# Editing a minibinder against a Pseudomonas DUF3077 protein

Target, a DUF3077 domain-containing protein from the Pseudomonas syringae group: MTPPSDLAGNQRFSNVPGAIDLMPPQQRDTFSVLLADIGKATALDQLCEQRGKAIVFAIGLLSCQAIDDDQLVYMKRQAQNAFQQRFHAVQPLED

Starting binder, 64 residues: SIAAEDAAYREGITLGVRLANPAGRPPTSEFLRELRRTLKGFPPDQQRRIMAIAREVRAEVEAE

Modelled complex:
Amino acid sequence: MTPPSDLAGNQRFSNVPGAIDLMPPQQRDTFSVLLADIGKATALDQLCEQRGKAIVFAIGLLSCQAIDDDQLVYMKRQAQNAFQQRFHAVQPLED
Amino acid sequence: SIAAEDAAYREGITLGVRLANPAGRPPTSEFLRELRRTLKGFPPDQQRRIMAIAREVRAEVEAE
Repeated sequence: MTPPSDLAGNQRFSNVPGAIDLMPPQQRDTFSVLLADIGKATALDQLCEQRGKAIVFAIGLLSCQAIDDDQLVYMKRQAQNAFQQRFHAVQPLED
Repeated sequence: SIAAEDAAYREGITLGVRLANPAGRPPTSEFLRELRRTLKGFPPDQQRRIMAIAREVRAEVEAE
């Protein structure tokens, strides 16, 4: 039997499709704060800055193999969704 | 402002690298490639500044 060399240590790097709650709690909580910061932006330039911050955070995780490409796509989508929701709050409604 | 944008990018990159790599190992060479890919929609000047910041963050992690 091949012993599992780093199962406990590799859980942070394994790709299990679907759930952000498979991330270590610290990474998940930090991303949640970054998403919340997008929703707190009071001007368009701040909104863009906070979205960018959340996206480069996710890339930082990817670069250390803490997440995979599927998780990056999901996290980028969440940041864009938060951007779009806040964008309407700082702009007039569309006609 | 440019300074505020760069600060946000540095903070985000640093947070991601630090949390993913608590042992202090430097990010892989794929870090720069993936960052460049995601930055494709950014203005070219902004892309250069973010790439420079990313290299600085990697070097800081490496020095620890």

The site is mostly helical. Target Ile55, Val56, Phe57 and Ile59 form a hydrophobic patch, followed by Ser63 and Cys64. The target also presents polar Gln26, Gln27 and Thr30, and charged Asp45, Glu49, Lys53, Asp69 and Lys76. The binder meets this surface mainly with its first two helices.

Nothing here is measured: all structures and outcomes are computed predictions. Each step edits the reference, meaning the best design so far.

## 1. Leu15Phe

Binder Leu15, in helix 1, rests against target Phe57. All told, the Leu15Phe variant is predicted to bind much more weakly. No reliable pose emerges, so crowding by the larger ring is only a guess. Leucine stays.

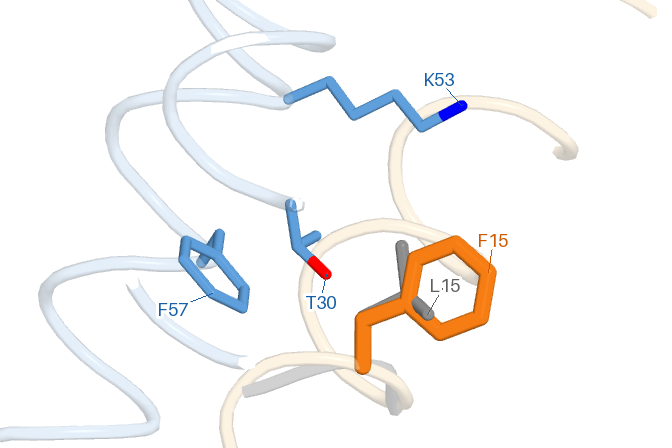
Leu15Phe with target Thr30, Lys53 and Phe57, showing the old side chain in gray, the new in orange and target residues in blue. Here and below, any dashes link polar atoms that lie close in one sampled model; the text goes by what most predictions agree on, which may be fewer bonds.

## 2. Glu34Asn

Binder Glu34, in helix 2, touches target Leu62 and lies near the like charge of target Asp69. Once Glu34Asn is introduced, the modelled interaction strengthens greatly, and this becomes the reference. Asn34 sits against target Ser63 and hydrogen-bonds to its backbone. Elsewhere, binder Tyr9 gains target Val56, and binder Phe31 gains target Cys64. The neutral amide probably helps by trading charge repulsion for a polar contact.

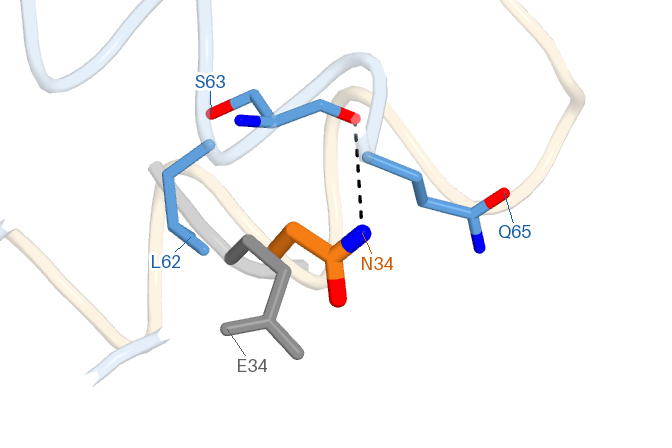
Glu34Asn with target Leu62, Ser63 and Gln65, the old binder overlaid on the new pose.

## 3. Ile13Val

Binder Ile13, in helix 1, contacts target Val56. Predicted binding deteriorates sharply after Ile13Val, and the edit is dropped. Valine still reaches Val56, but contacts shift elsewhere, with binder Pro27 and Phe31 both leaving target Cys64. Isoleucine's extra carbon may help set how the binder sits.

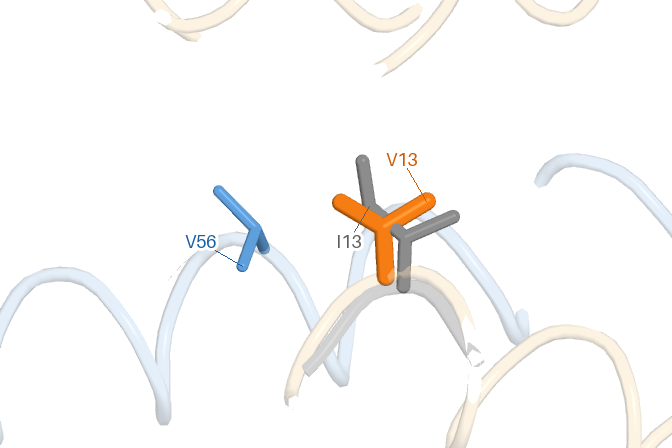
Ile13Val beside target Val56.

## 4. Leu15Ala

This edit shortens the binder leucine lying on target Phe57. Modelling suggests that, upon Leu15Ala, the binder loses affinity, so the reference stands. Alanine keeps the contact but presumably buries less surface. Together with step 1, this points to a space that suits leucine's size and shape.

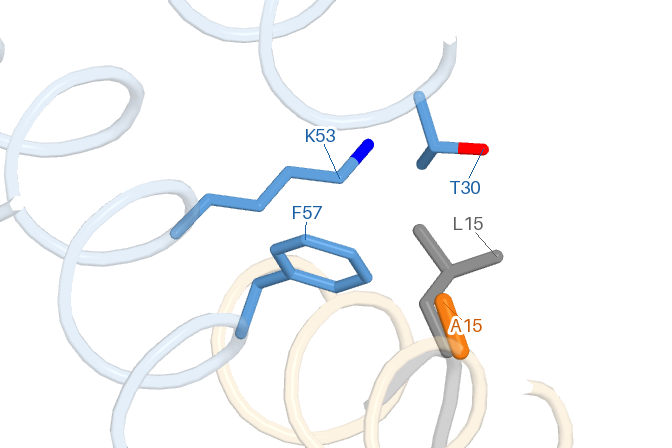
Leu15Ala with target Thr30, Lys53 and Phe57.

## 5. Phe31Asp

Binder Phe31, in helix 2, covers target Ser63 and Cys64. Overall, the Phe31Asp variant is expected to bind far more weakly and is set aside. Aspartate only grazes target Ser63 and Gln65, and binder Leu35 loses its backbone hydrogen bond to Ser63. A short, charged group is probably a poor substitute for the ring's broad nonpolar face.

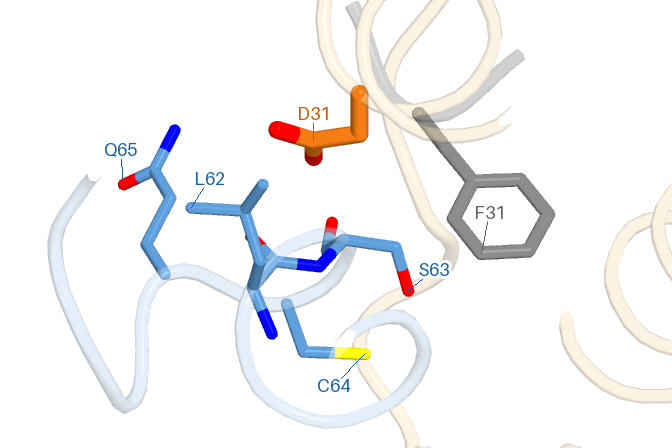
Phe31Asp with target Leu62, Ser63, Cys64 and Gln65, the old binder overlaid on the new pose.

## 6. Ala8Leu

Binder Ala8, in helix 1, touches target Glu49. With Ala8Leu in place, the computed interaction weakens greatly, and alanine stays. Leucine reaches both Glu49 and Lys53 of the target, while binder Asn34 and Leu35 lose contacts with target Ser63. Added bulk here may lever helix 2 out of position.

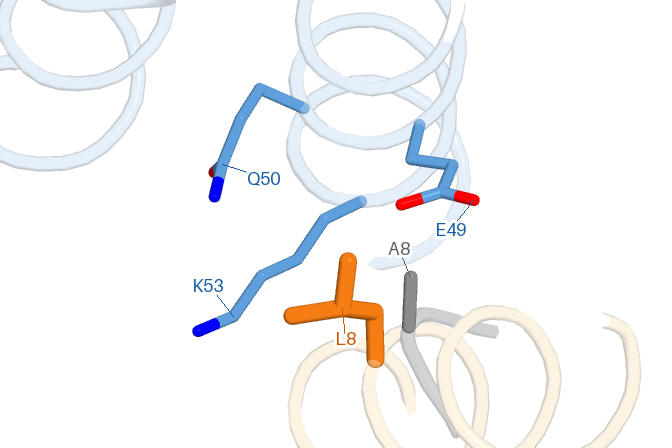
Ala8Leu with target Glu49, Gln50 and Lys53.

## 7. Gly16Ile and Leu19Ala

In helix 1, binder Gly16 skims target Phe57, Gly60 and Leu61. Binder Leu19 nestles among target Gln26, Gln27, Thr30 and Phe57, with a backbone hydrogen bond to Gln27. Predicted binding deteriorates severely after the pair, and neither edit is kept. The pose is too uncertain to read. Isoleucine may obstruct a close approach while alanine removes packing, but the effects cannot be separated.

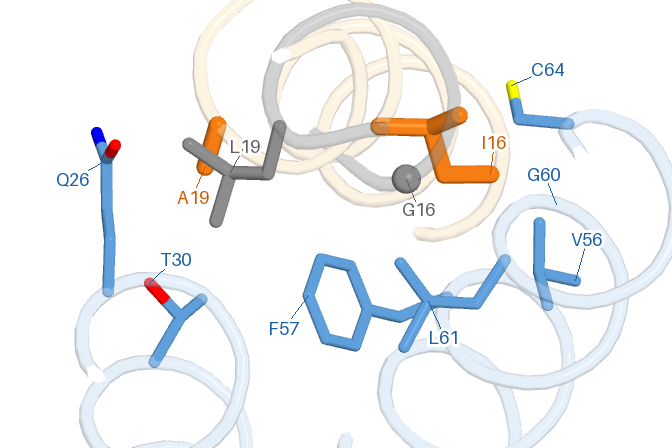
Gly16Ile and Leu19Ala with target Gln26, Thr30, Val56, Phe57, Gly60, Leu61 and Cys64.

## 8. Gly16Lys and Leu19Glu

The same two binder residues beside target Phe57 now receive charges. Modelling suggests a large loss of affinity, leaving the reference unchanged. The binder adopts a different pose, in which neither new residue holds a steady target contact. The cost of burying charge is a plausible cause, though either edit could be responsible.

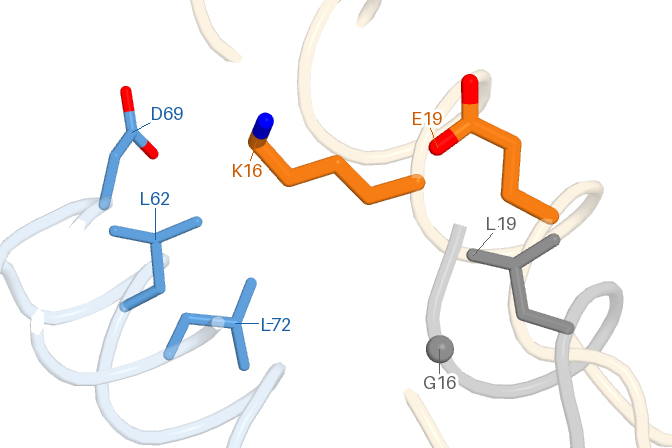
Gly16Lys and Leu19Glu with target Leu62, Asp69 and Leu72, the old binder overlaid on the new pose.

## 9. Ser1Lys

Ser1, at the binder's N-terminus, only brushes target Glu49. All told, the Ser1Lys variant is predicted to bind more weakly and is dropped. Lysine finds no lasting partner despite the nearby acid, and binder Ala8 picks up target Lys53. These contacts do not explain the loss.

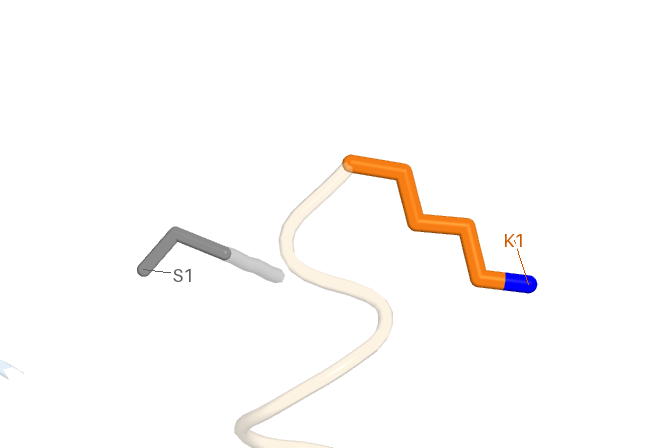
Ser1Lys, the old binder overlaid on the new pose, with no target residue near enough to draw.

## 10. Glu11Asn

Binder Glu11, in helix 1, lies against target Lys53 and forms a salt bridge with it. Once Glu11Asn is introduced, the modelled interaction weakens sharply, so glutamate stays. The shorter, neutral asparagine hardly reaches Lys53, and the lost charge pair is the likely reason.

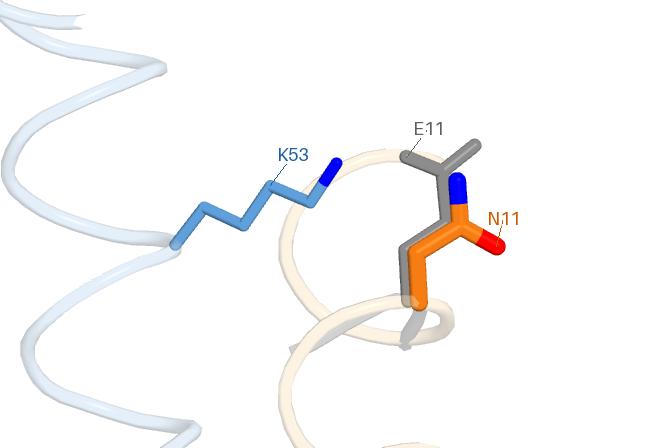
Glu11Asn beside target Lys53.

## 11. Ala4Val and Phe42Tyr

Binder Ala4, in helix 1, grazes target Glu49, and binder Phe42, in a loop, leans on target Ile59. Predicted binding remains comparable after both edits, and the reference is retained. Val4 makes fuller contact with Glu49, whereas Tyr42 only skims target Ile55 and Ile59. The edits may offset each other, or both may matter little.

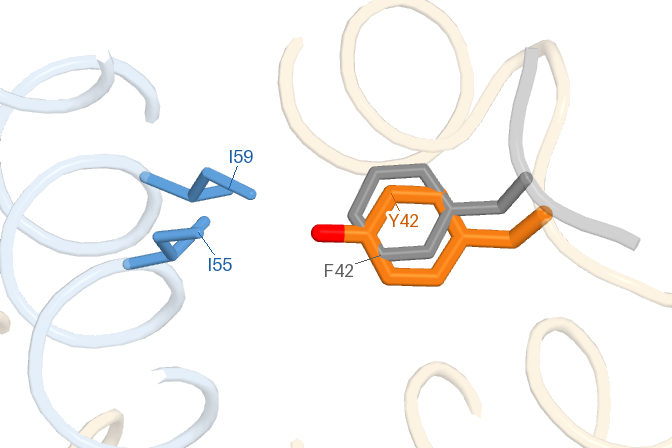
Phe42Tyr with target Ile55 and Ile59.

## 12. Phe31Ala

This edit removes the binder ring covering target Ser63 and Cys64. Modelling suggests that the binder loses affinity upon Phe31Ala, which is discarded. Alanine keeps Ser63 but not Cys64. Binder Leu35 also loses its backbone hydrogen bond, and binder Arg37 its salt bridge with target Asp69. The penalty is milder than with aspartate, perhaps because alanine gives up surface without adding charge.

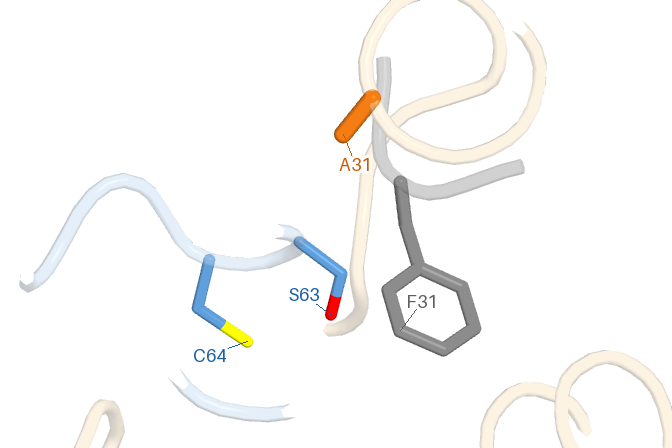
Phe31Ala with target Ser63 and Cys64.

## 13. Leu19Met

Binder Leu19 spans target Gln26, Gln27, Thr30 and Phe57. On balance, the Leu19Met variant is expected to bind more weakly, and leucine stays. Methionine preserves the backbone hydrogen bond and most of the packing but misses Thr30, while binder Pro27 leaves target Cys64. Branched leucine may fit this spot more snugly than a flexible chain.

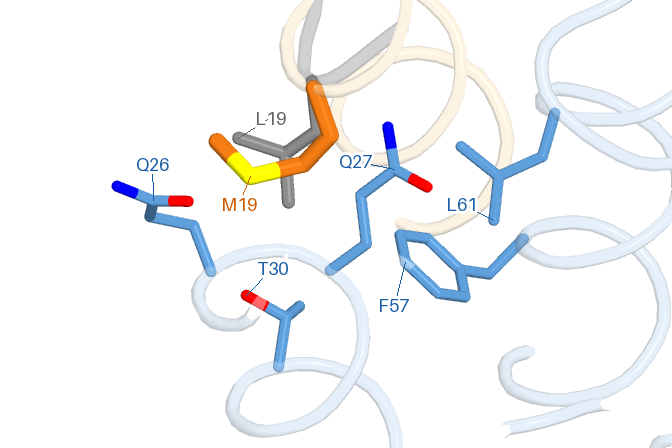
Leu19Met with target Gln26, Gln27, Thr30, Phe57 and Leu61.

## 14. Leu35Phe

Binder Leu35, in helix 2, contacts target Ile59 and has a backbone hydrogen bond to target Ser63. Once Leu35Phe is introduced, the predicted interaction strengthens greatly, making this the reference. Phenylalanine retains both contacts and also lies against Ser63. Binder Ile50, in helix 3, now reaches target Val56, although binder Pro27 loses target Cys64. The ring probably fills space that leucine leaves open.

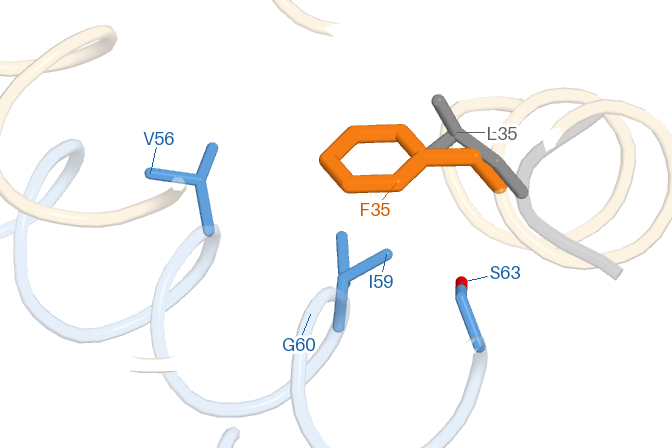
Leu35Phe with target Val56, Ile59, Gly60 and Ser63.

## 15. Ser1Arg and Leu19Arg

Binder Ser1 lightly touches target Glu49, and binder Leu19 occupies its niche by target Thr30 and Phe57. Computed binding deteriorates after both become arginine, and neither edit is kept. Arg1 has no stable target contact. Arg19 keeps leucine's contacts and adds a hydrogen bond to Thr30, so contacts alone do not explain the decline. Partly burying a charge may be costly, but step 9 suggests position 1 could also contribute.

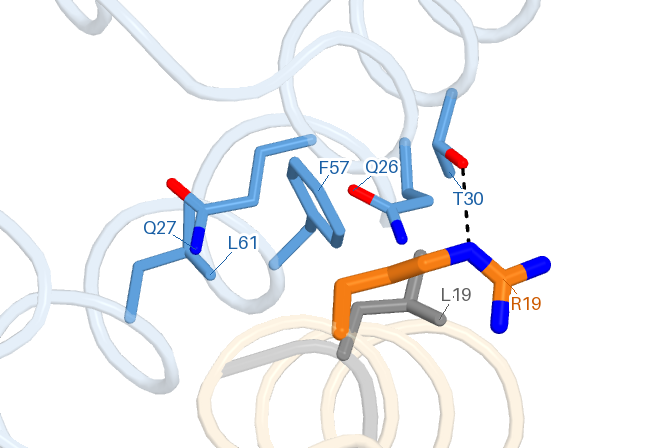
Leu19Arg with target Gln26, Gln27, Thr30, Phe57 and Leu61.

## 16. Phe31Met and Arg37Lys

In helix 2, binder Phe31 covers target Ser63 and Cys64, and binder Arg37 pairs with target Asp69. Modelling suggests that these edits cost affinity, so the reference holds. Met31 keeps the ring's partners, but Lys37 does not sustain the salt bridge, and binder Phe35 loses its backbone hydrogen bond. Lysine's shorter reach may matter, although neither edit is tested alone.

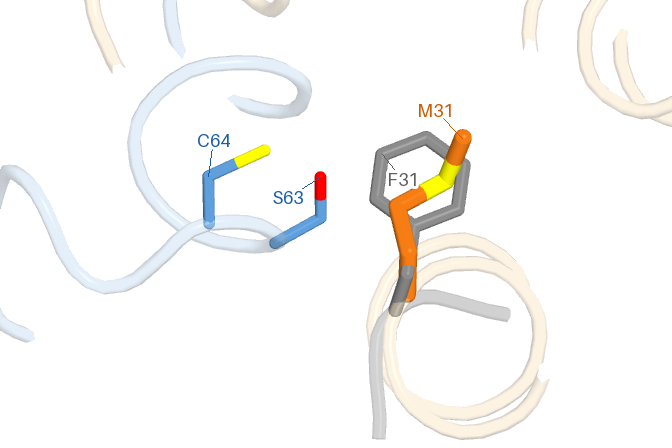
Phe31Met with target Ser63 and Cys64.

## 17. Ala4Arg and Tyr9Phe

In helix 1, binder Ala4 just reaches target Glu49, and binder Tyr9 lies over target Gly52 and Val56. All told, the double variant is predicted to bind more strongly and becomes the reference. Arg4 forms salt bridges with target Asp45 and Glu49. Phe9 keeps tyrosine's partners, which binder Phe42 now touches too. The charge pairs are a plausible cause, but removing the hydroxyl may also help.

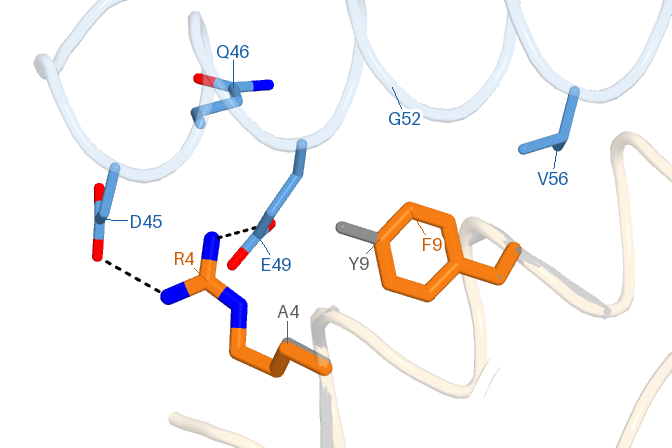
Ala4Arg and Tyr9Phe with target Asp45, Gln46, Glu49, Gly52 and Val56.

## The final design

The best design carries Ala4Arg, Tyr9Phe, Glu34Asn and Leu35Phe. Its interface is modelled with confidence, and its predicted binding is far better than at the start.

Final sequence: SIAREDAAFREGITLGVRLANPAGRPPTSEFLRNFRRTLKGFPPDQQRRIMAIAREVRAEVEAE

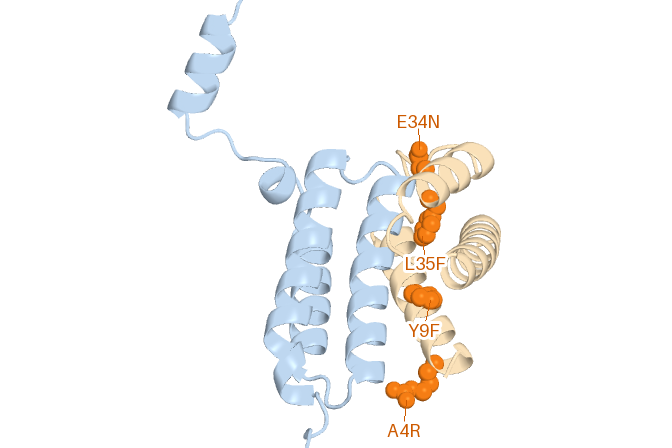
The final complex, with the target pale blue, the binder pale orange and side chains that differ from the start as orange spheres.

## What this target wants from a binder

Along binder helix 1, the predictions favor closely fitted nonpolar residues: Ile13 on target Val56, with Leu15 and Leu19 around target Phe57. Alanine is preferred to leucine at position 8. Glycine looks safest at 16, though it is only ever edited together with 19.

On binder helix 2, they favor aromatic rings at 31 and 35, which together cover target Ile59, Ser63 and Cys64, and a neutral amide at 34. Around this core, the favored design pairs opposite charges: binder Glu11 with target Lys53, binder Arg37 with target Asp69, and binder Arg4 with target Asp45 and Glu49. Only the first pairing is tested by a single edit.

The predictions argue against an acid at binder position 31 or 34, shrinking the core side chains, added bulk at 8 or 15, and lysine at the N-terminus. Charges at 16 and 19 also look unfavorable, on the evidence of paired edits.